# Side-chain swaps in a nanobody against Protein C10

The target is Protein C10 from Neoptera, possibly a single domain of it: MSYLANFNNENAKQILMDIIRCVNQPENSKKLSEAKASAGKEMILMMQHVFPLVMQLQLDVIKGHGFPGNREGLVQFSQLIREMERDDMEIARLRSQIRAIYLPPIAINTTNDILI

The starting nanobody, numbered sequentially along its chain: EVQLVESGGGVVQPGGSLRLSCAASGFTVSSYFMYWYRQAAGIERELIASILKDGIAIYVKSVKGRFTISRDNSENTMYLQMNSLRAEDTGLYYCAKSESDDPLLGFYPLPEDLYWGQGTLVTVSS

In silico complex, binder last:
């Protein structure tokens, strides 16, 4: 009913851009690079060393925009973005750009999910 | 109502194979993060494999290369193909479902936030 009730696509784009900007700040970029080096080529080590850093940076940004600065706030933000990206290609692009920061570039196509 | 039903467990010799199924109802498997956990006697449940909404699969080191997580959206079912089974793979195998589609949240499931199946027993013995 509050700020979230008036949330629109321009608010979403600003937050997504702020996340990218935050990740690219020199101190954060250095921490992220060091965490990636520690993880090497192992996805589970990426989950242990890289993903928590990215999650915290996202929490810090969304807190500044009126979301709870915790897991629940990230759930709320993620649900709004999921709805908006269906009809806003720029939101989808920004979300994909953020995802590329911590996920490998090799994507598994959803049409290739169906296995025997 | 969300339900997860595991099947396919059984007794198998070392080096053998089994395919576990997790039949889902009340939701679409492709819309959520899904997991396989296992529990050996006297140990807490351990996450062994995850499959994300977009199909990215993640494995712990002890099963990587031997186990394959997959799903069949037309059957609304998740699978775990287990090859080259070892005695230490013995245990109860559970499937689980997340509440969120966010990759960072799906990578860090809290057990109290998951929907669980009842488990299927896998025994690897000579």
């Amino acid at each position: 009913m509050s700020y979230l009730a008036n949330f629109n696509n321009e608010n979403a784009k600003q937050i997504l851009m702020d996340i990218i900007r935050c990740v690219n700040q020199p101190e954060n970029s250095k921490k992220l690079s060091e965490a990636k080096a520690s993880a090497g080529k192992e996805m589970i080590l990426m989950m242990q060393h890289v993903f928590p850093l990215v999650m915290q940076l996202q929490l810090d940004v969304i807190k500044g925009h009126g979301f709870p600065g915790n897991r629940e706030g990230l759930v709320q933000f993620s649900q709004l973005i999921r709805e908006m990206e269906r009809d806003d290609m720029e939101i989808a692009r920004l979300r994909s750009q953020i995802r590329a920061i911590y996920l490998p570039p090799i994507a598994i196509n959803t049409t290739n999910d169906i296995l025997i | 109502e969300v339900q997860l039903v595991e099947s396919g467990g059984g007794v198998v010799q070392p080096g053998g194979s089994l395919r576990l199924s997790c039949a889902a109802s009340g939701f679409t498997v492709s819309s959520y993060f899904m997991y396989w956990y296992r529990q050996a006697a006297g140990i807490e449940r351990e996450l062994i494999a995850s499959i994300l909404k977009d199909g990215i699969a993640i494995y712990v080191k002890s099963v990587k290369g031997r186990f394959t997580i997959s799903r069949d959206n037309s059957e609304n079912t998740m699978y775990l193909q287990m090859n080259s089974l070892r005695a230490e793979d013995t245990g109860l195998y559970y499937c689980a479902k997340s509440e969120s589609d966010d990759p960072l949240l799906g990578f860090y499931p809290l057990p109290e936030d998951l929907y669980w199946g009842q488990g299927t027993l896998v025994t690897v013995s000579s």

All structures and effects here come from computing and comparing models, not from measurement.

## CDR3 and the target's helices

The first step is D102F, in the binder's CDR3 loop, where D102 hydrogen-bonds to target S78 and rests against it. Binding is expected to decrease relative to the starting design, which remains the reference, the best design so far. The variant cannot be placed reliably, perhaps because phenylalanine cannot supply that hydrogen bond.

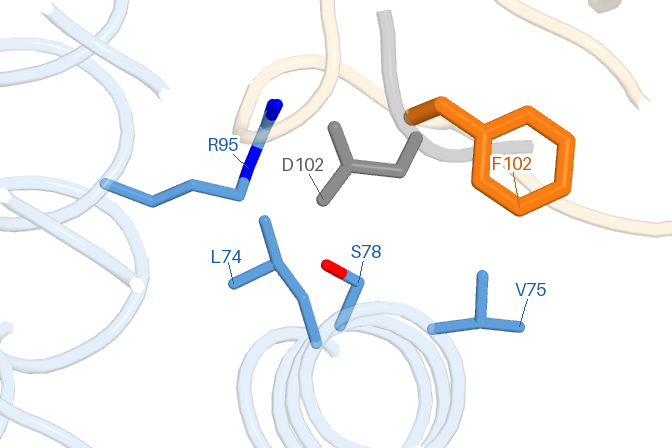
D102F near target V75 and S78, with the old side chain gray, the new one orange and target residues blue. These views use one predicted model apiece and draw its polar contacts as dashes; only those that persist from model to model count as bonds in the text.

D102L replaces the same partner of target S78 with leucine. The predicted verdict is a loss. Again no dependable pose emerges, suggesting that this site prefers a small polar group to a hydrophobic one.

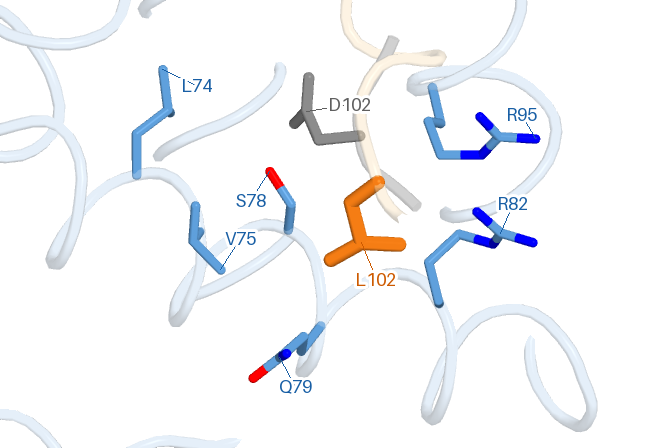
D102L near target S78, Q79 and R82.

The next step pairs Y59V with L104F. Binder Y59, in CDR2, has no lasting target contact, while L104 nestles among target F51, V54, M55 and Y102. The pair shows a loss in computed affinity. Its placement is uncertain; a rigid ring may crowd the hydrophobic pocket, but either swap could be responsible.

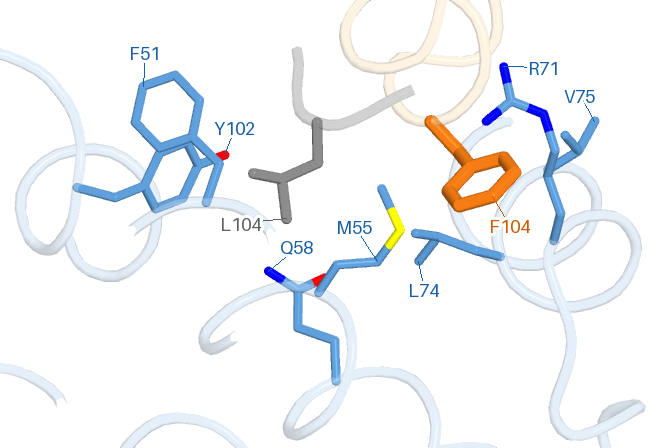
L104F laid onto the earlier pose, among target F51, M55 and Y102.

Y108V replaces a tyrosine that lies against target M47 and F51, hydrogen-bonds to the M47 backbone, and uses its own backbone to bond with target R71. Binding is expected to fall below the reference. No clear pose results, plausibly because valine lacks both the ring's reach and its hydroxyl.

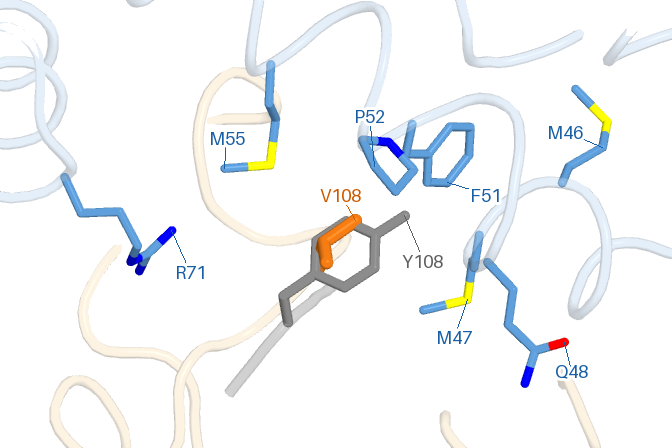
Y108V beside target M47, F51 and R71.

F107Y and D113I come together. Binder F107 touches target M47, F51 and L103, and binder D113 forms a salt bridge with target R71. The modelled verdict is neutral, so neither is kept. In a shifted pose, Y107 retains only F51, and I113 leans on target R71. Binder V60 reaches target I44 and binder E99 bridges to target R71, possibly offsetting contacts lost by binder D101, L104 and Y108.

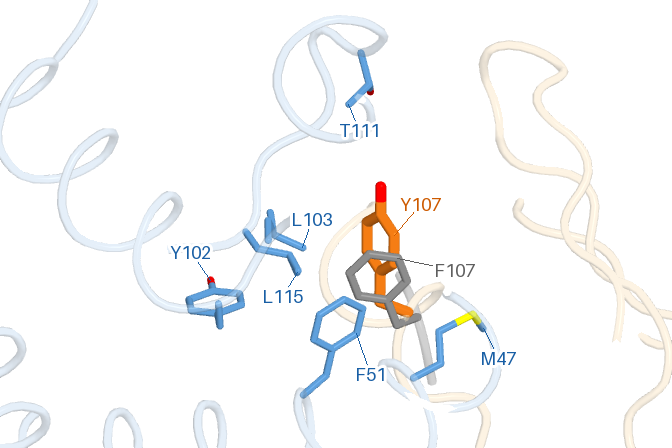
F107Y near target M47, F51 and L103.

## Around target R99, L103 and F51

P103A removes a binder proline that rests on target R99 and L103. Predicted affinity is about unchanged, and the reference stands. The binder adopts a different pose, with A103 against target D113, so the tie says little about the original site.

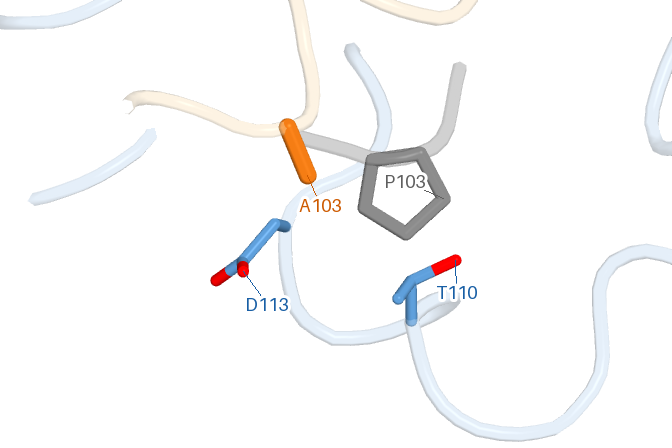
P103A near target T110 and D113, with the old binder laid onto the new pose.

I56Y and F107E alter a CDR2 residue with no stable contact and the ring that touches target M47, F51 and L103. Binding is expected to weaken. The model finds no reliable arrangement. A charge in that hydrophobic patch is a likely cost, though I56Y may contribute.

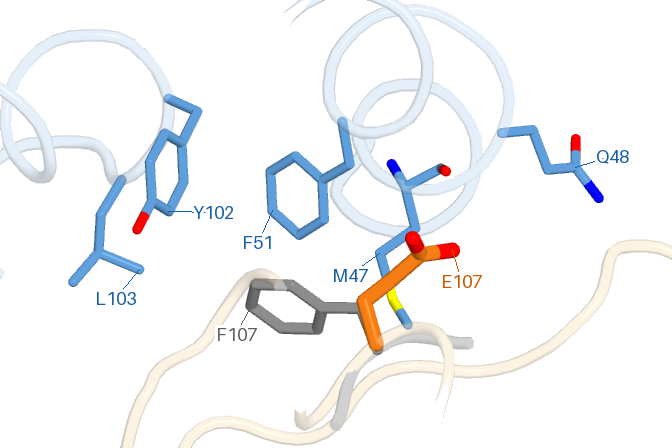
F107E facing target M47, F51 and L103.

P103E returns to the proline lying on target R99 and L103. The predicted verdict is a gain, and this variant becomes the reference. E103 still touches L103 and adds a salt bridge to R99, the probable source of the benefit. The pose also shifts: binder E99 bridges to target R71, and binder S100 and L105 meet target V75 and M55 respectively, while binder F107 and Y108 let go of target M47.

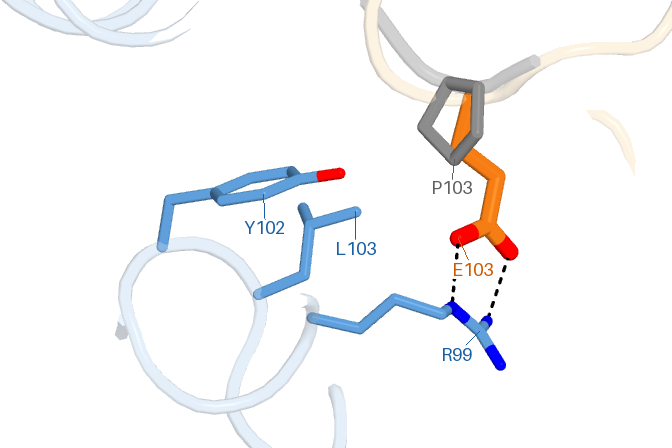
P103E beside target R99, Y102 and L103.

The next step combines I56V and Y108E. In this reference, binder I56 touches target I114, and Y108 lies on target P52 and M55 while its backbone bonds to target R71. The variant shows a large loss in computed affinity. No trustworthy pose remains. The swaps cannot be separated, but together with Y108V the result suggests that this nonpolar surface needs the ring.

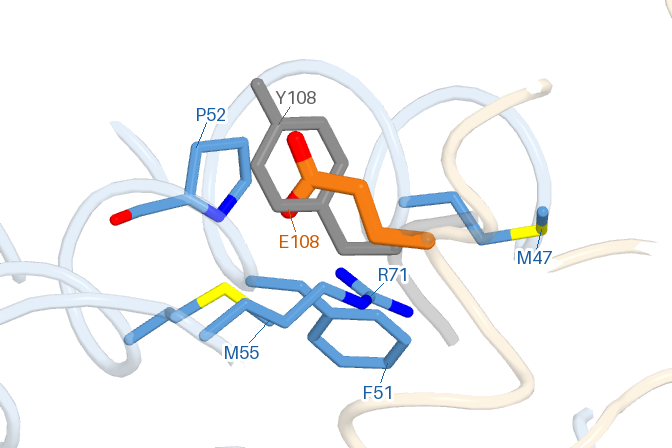
Y108E near target P52, M55 and R71.

E103G strips away the side chain that bridges to target R99 and touches target L103. Binding is expected to drop far below the reference. The binder has no convincing placement, probably because the charge pair is gone and glycine also loosens the loop.

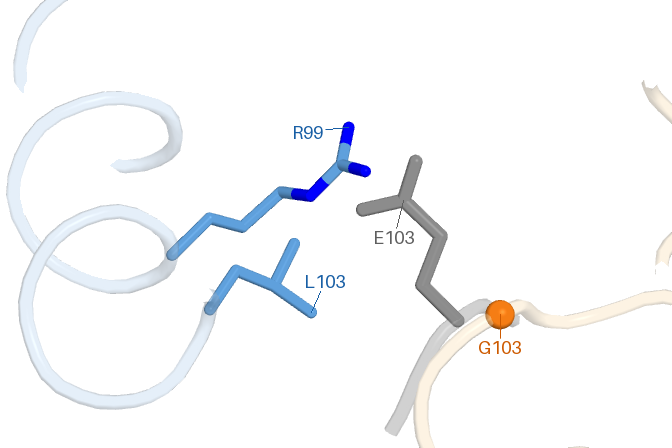
E103G beside target R99 and L103.

## The patches around target M43 and R71

I58V shortens a CDR2 side chain that sits against target M43, I44 and M47. The computed verdict is neutral, and isoleucine stays. V58 keeps M43 and I44, so the contact with M47 appears dispensable.

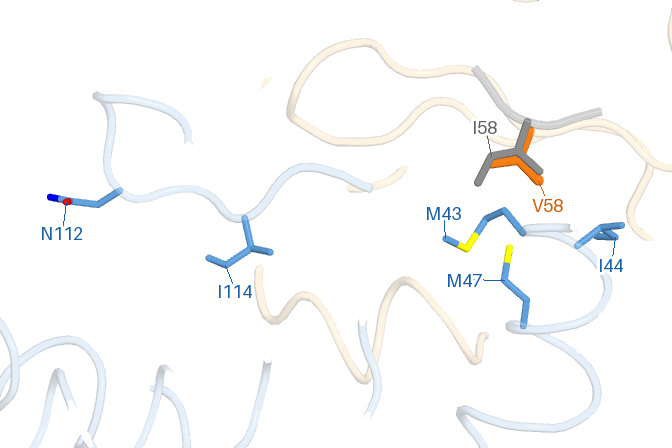
I58V against target M43, I44 and M47.

E99M replaces the binder glutamate paired with target R71. Modelled affinity hardly changes, and the swap is set aside. M99 settles on target V75, while binder L105 loses its backbone hydrogen bond to target R71. New hydrophobic contact may compensate for the polar losses.

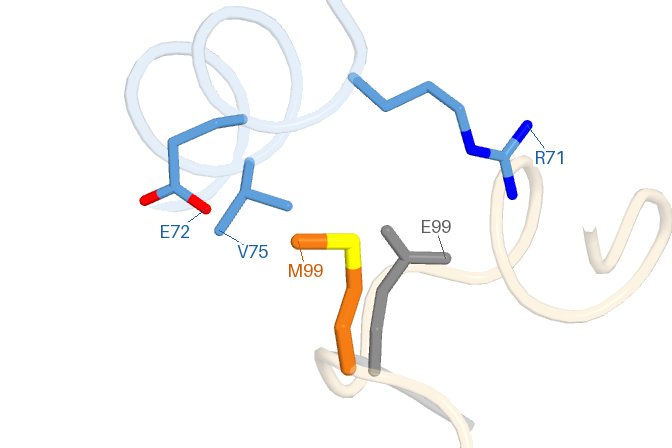
E99M near target R71, E72 and V75.

F107Y now comes alone, at a ring that touches target M43, F51 and L103. Binding is expected to increase, making this the new reference. Y107 has the same three partners, so the contacts do not explain the gain. The earlier tie involved D113I and lacked E103, a reminder to judge each swap in its context.

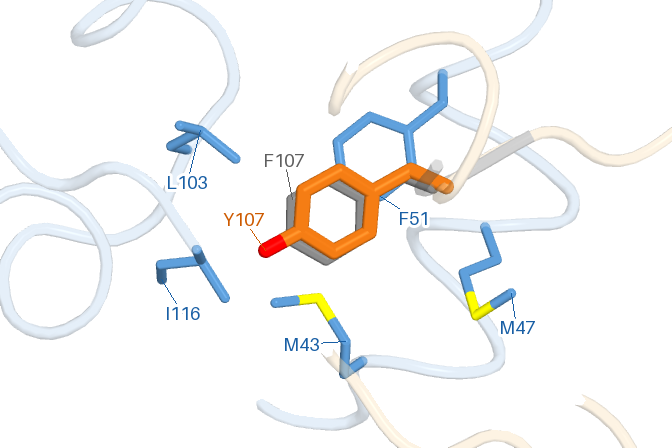
F107Y among target M43, F51 and L103.

S100R puts arginine in place of a small binder residue resting on target V75. The predicted verdict is a large loss. R100 keeps V75 and forms a salt bridge with target E72, but binder E99 loses its bridge to target R71, and binder L104 parts from target V54 and M55. The bulky cation seems to disrupt more than it adds.

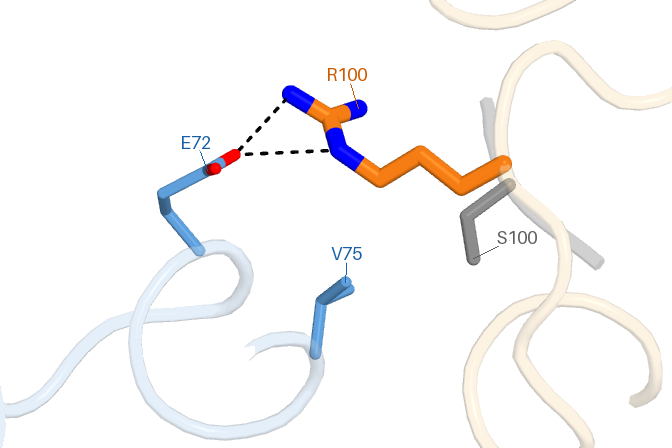
S100R beside target E72 and V75.

D113F exchanges the binder aspartate that bridges to target R71 for a ring. Computed affinity stays about level, and the reference holds. F113 lies against that arginine in a shifted pose, and binder D102 loses its hydrogen bond to target S78. As with D113I, nonpolar contact may partly stand in for the charge pair.

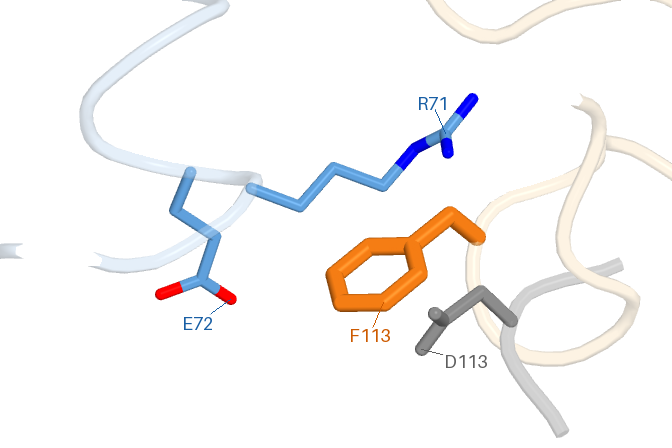
Binder swap D113F near target R71 and E72.

## CDR2 and the hydrophobic pocket

L52V trims a CDR2 residue that makes no persistent contact with the target. Binding is expected to rise, and the swap joins the reference. V52 makes no steady contact either, so the interface offers no direct explanation; an effect on loop shape is possible.

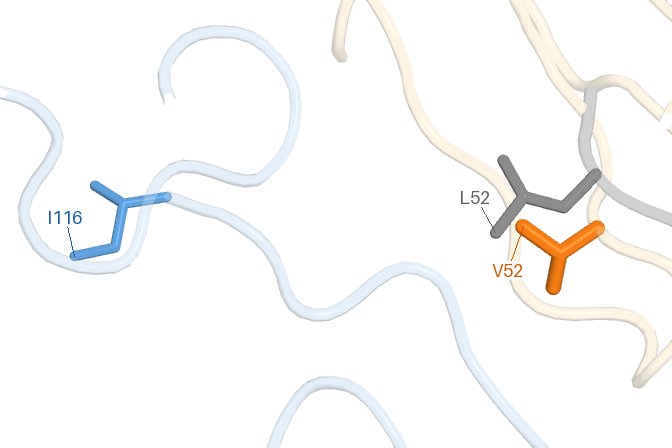
L52V with target I116.

I56R and L104I are tried together. Binder I56 now touches target T110, and L104 sits among target F51, V54, M55, Q58 and Y102. The pair shows a gain in predicted affinity and becomes the reference. R56 only grazes target T110 and N112, while I104 trades polar Q58 for hydrophobic target L74. The binder's framework residues R71 and N73 gain a salt bridge and a hydrogen bond, respectively, to target D113. Binder Y108 regains target F51, and binder L105 leaves target V75. Isoleucine may suit the pocket better, but neither swap can take the credit alone.

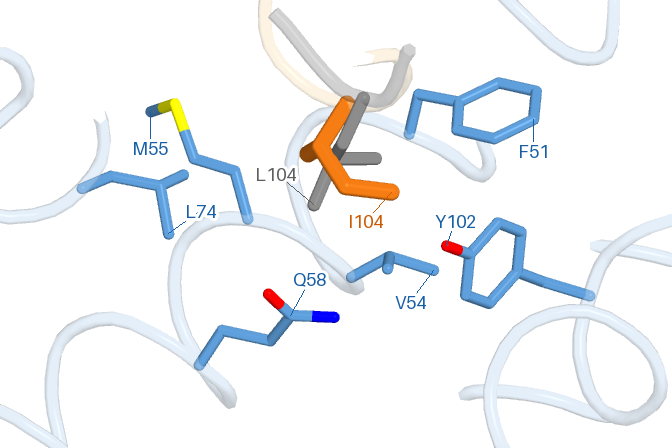
L104I among target F51, V54, M55, L74 and Y102.

## What this target wants from a binder

The best design carries L52V, I56R, P103E, L104I and F107Y, and is predicted to bind far better than the start: EVQLVESGGGVVQPGGSLRLSCAASGFTVSSYFMYWYRQAAGIERELIASIVKDGRAIYVKSVKGRFTISRDNSENTMYLQMNSLRAEDTGLYYCAKSESDDEILGYYPLPEDLYWGQGTLVTVSS

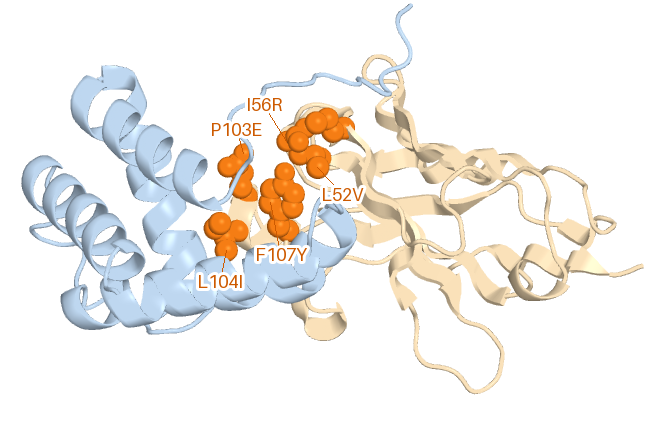
The final complex, with the target pale blue, the binder pale orange and side chains that differ from the start as orange spheres.

The predictions favor a hydrophobic CDR3 core around target F51, M55 and L74, with aliphatic side chains at binder positions 104 and 105 (the latter never varied) and tyrosines at 107 and 108. Beside it, they favor aspartate at 102 for target S78 and glutamate at 103 for target R99. Binder E99 and D113 pair with target R71, though each tolerates the hydrophobic replacement tried alone. In CDR2, valine is preferred at 52, isoleucine or valine serves at 58, and arginine at 56 is supported only alongside I104.

The predictions argue against bulky hydrophobic residues at binder position 102, glycine at 103, arginine at 100 and removing the ring at 108. Less certainly, since these came in paired swaps, they also disfavor phenylalanine at 104 and a negative charge at 107 or 108.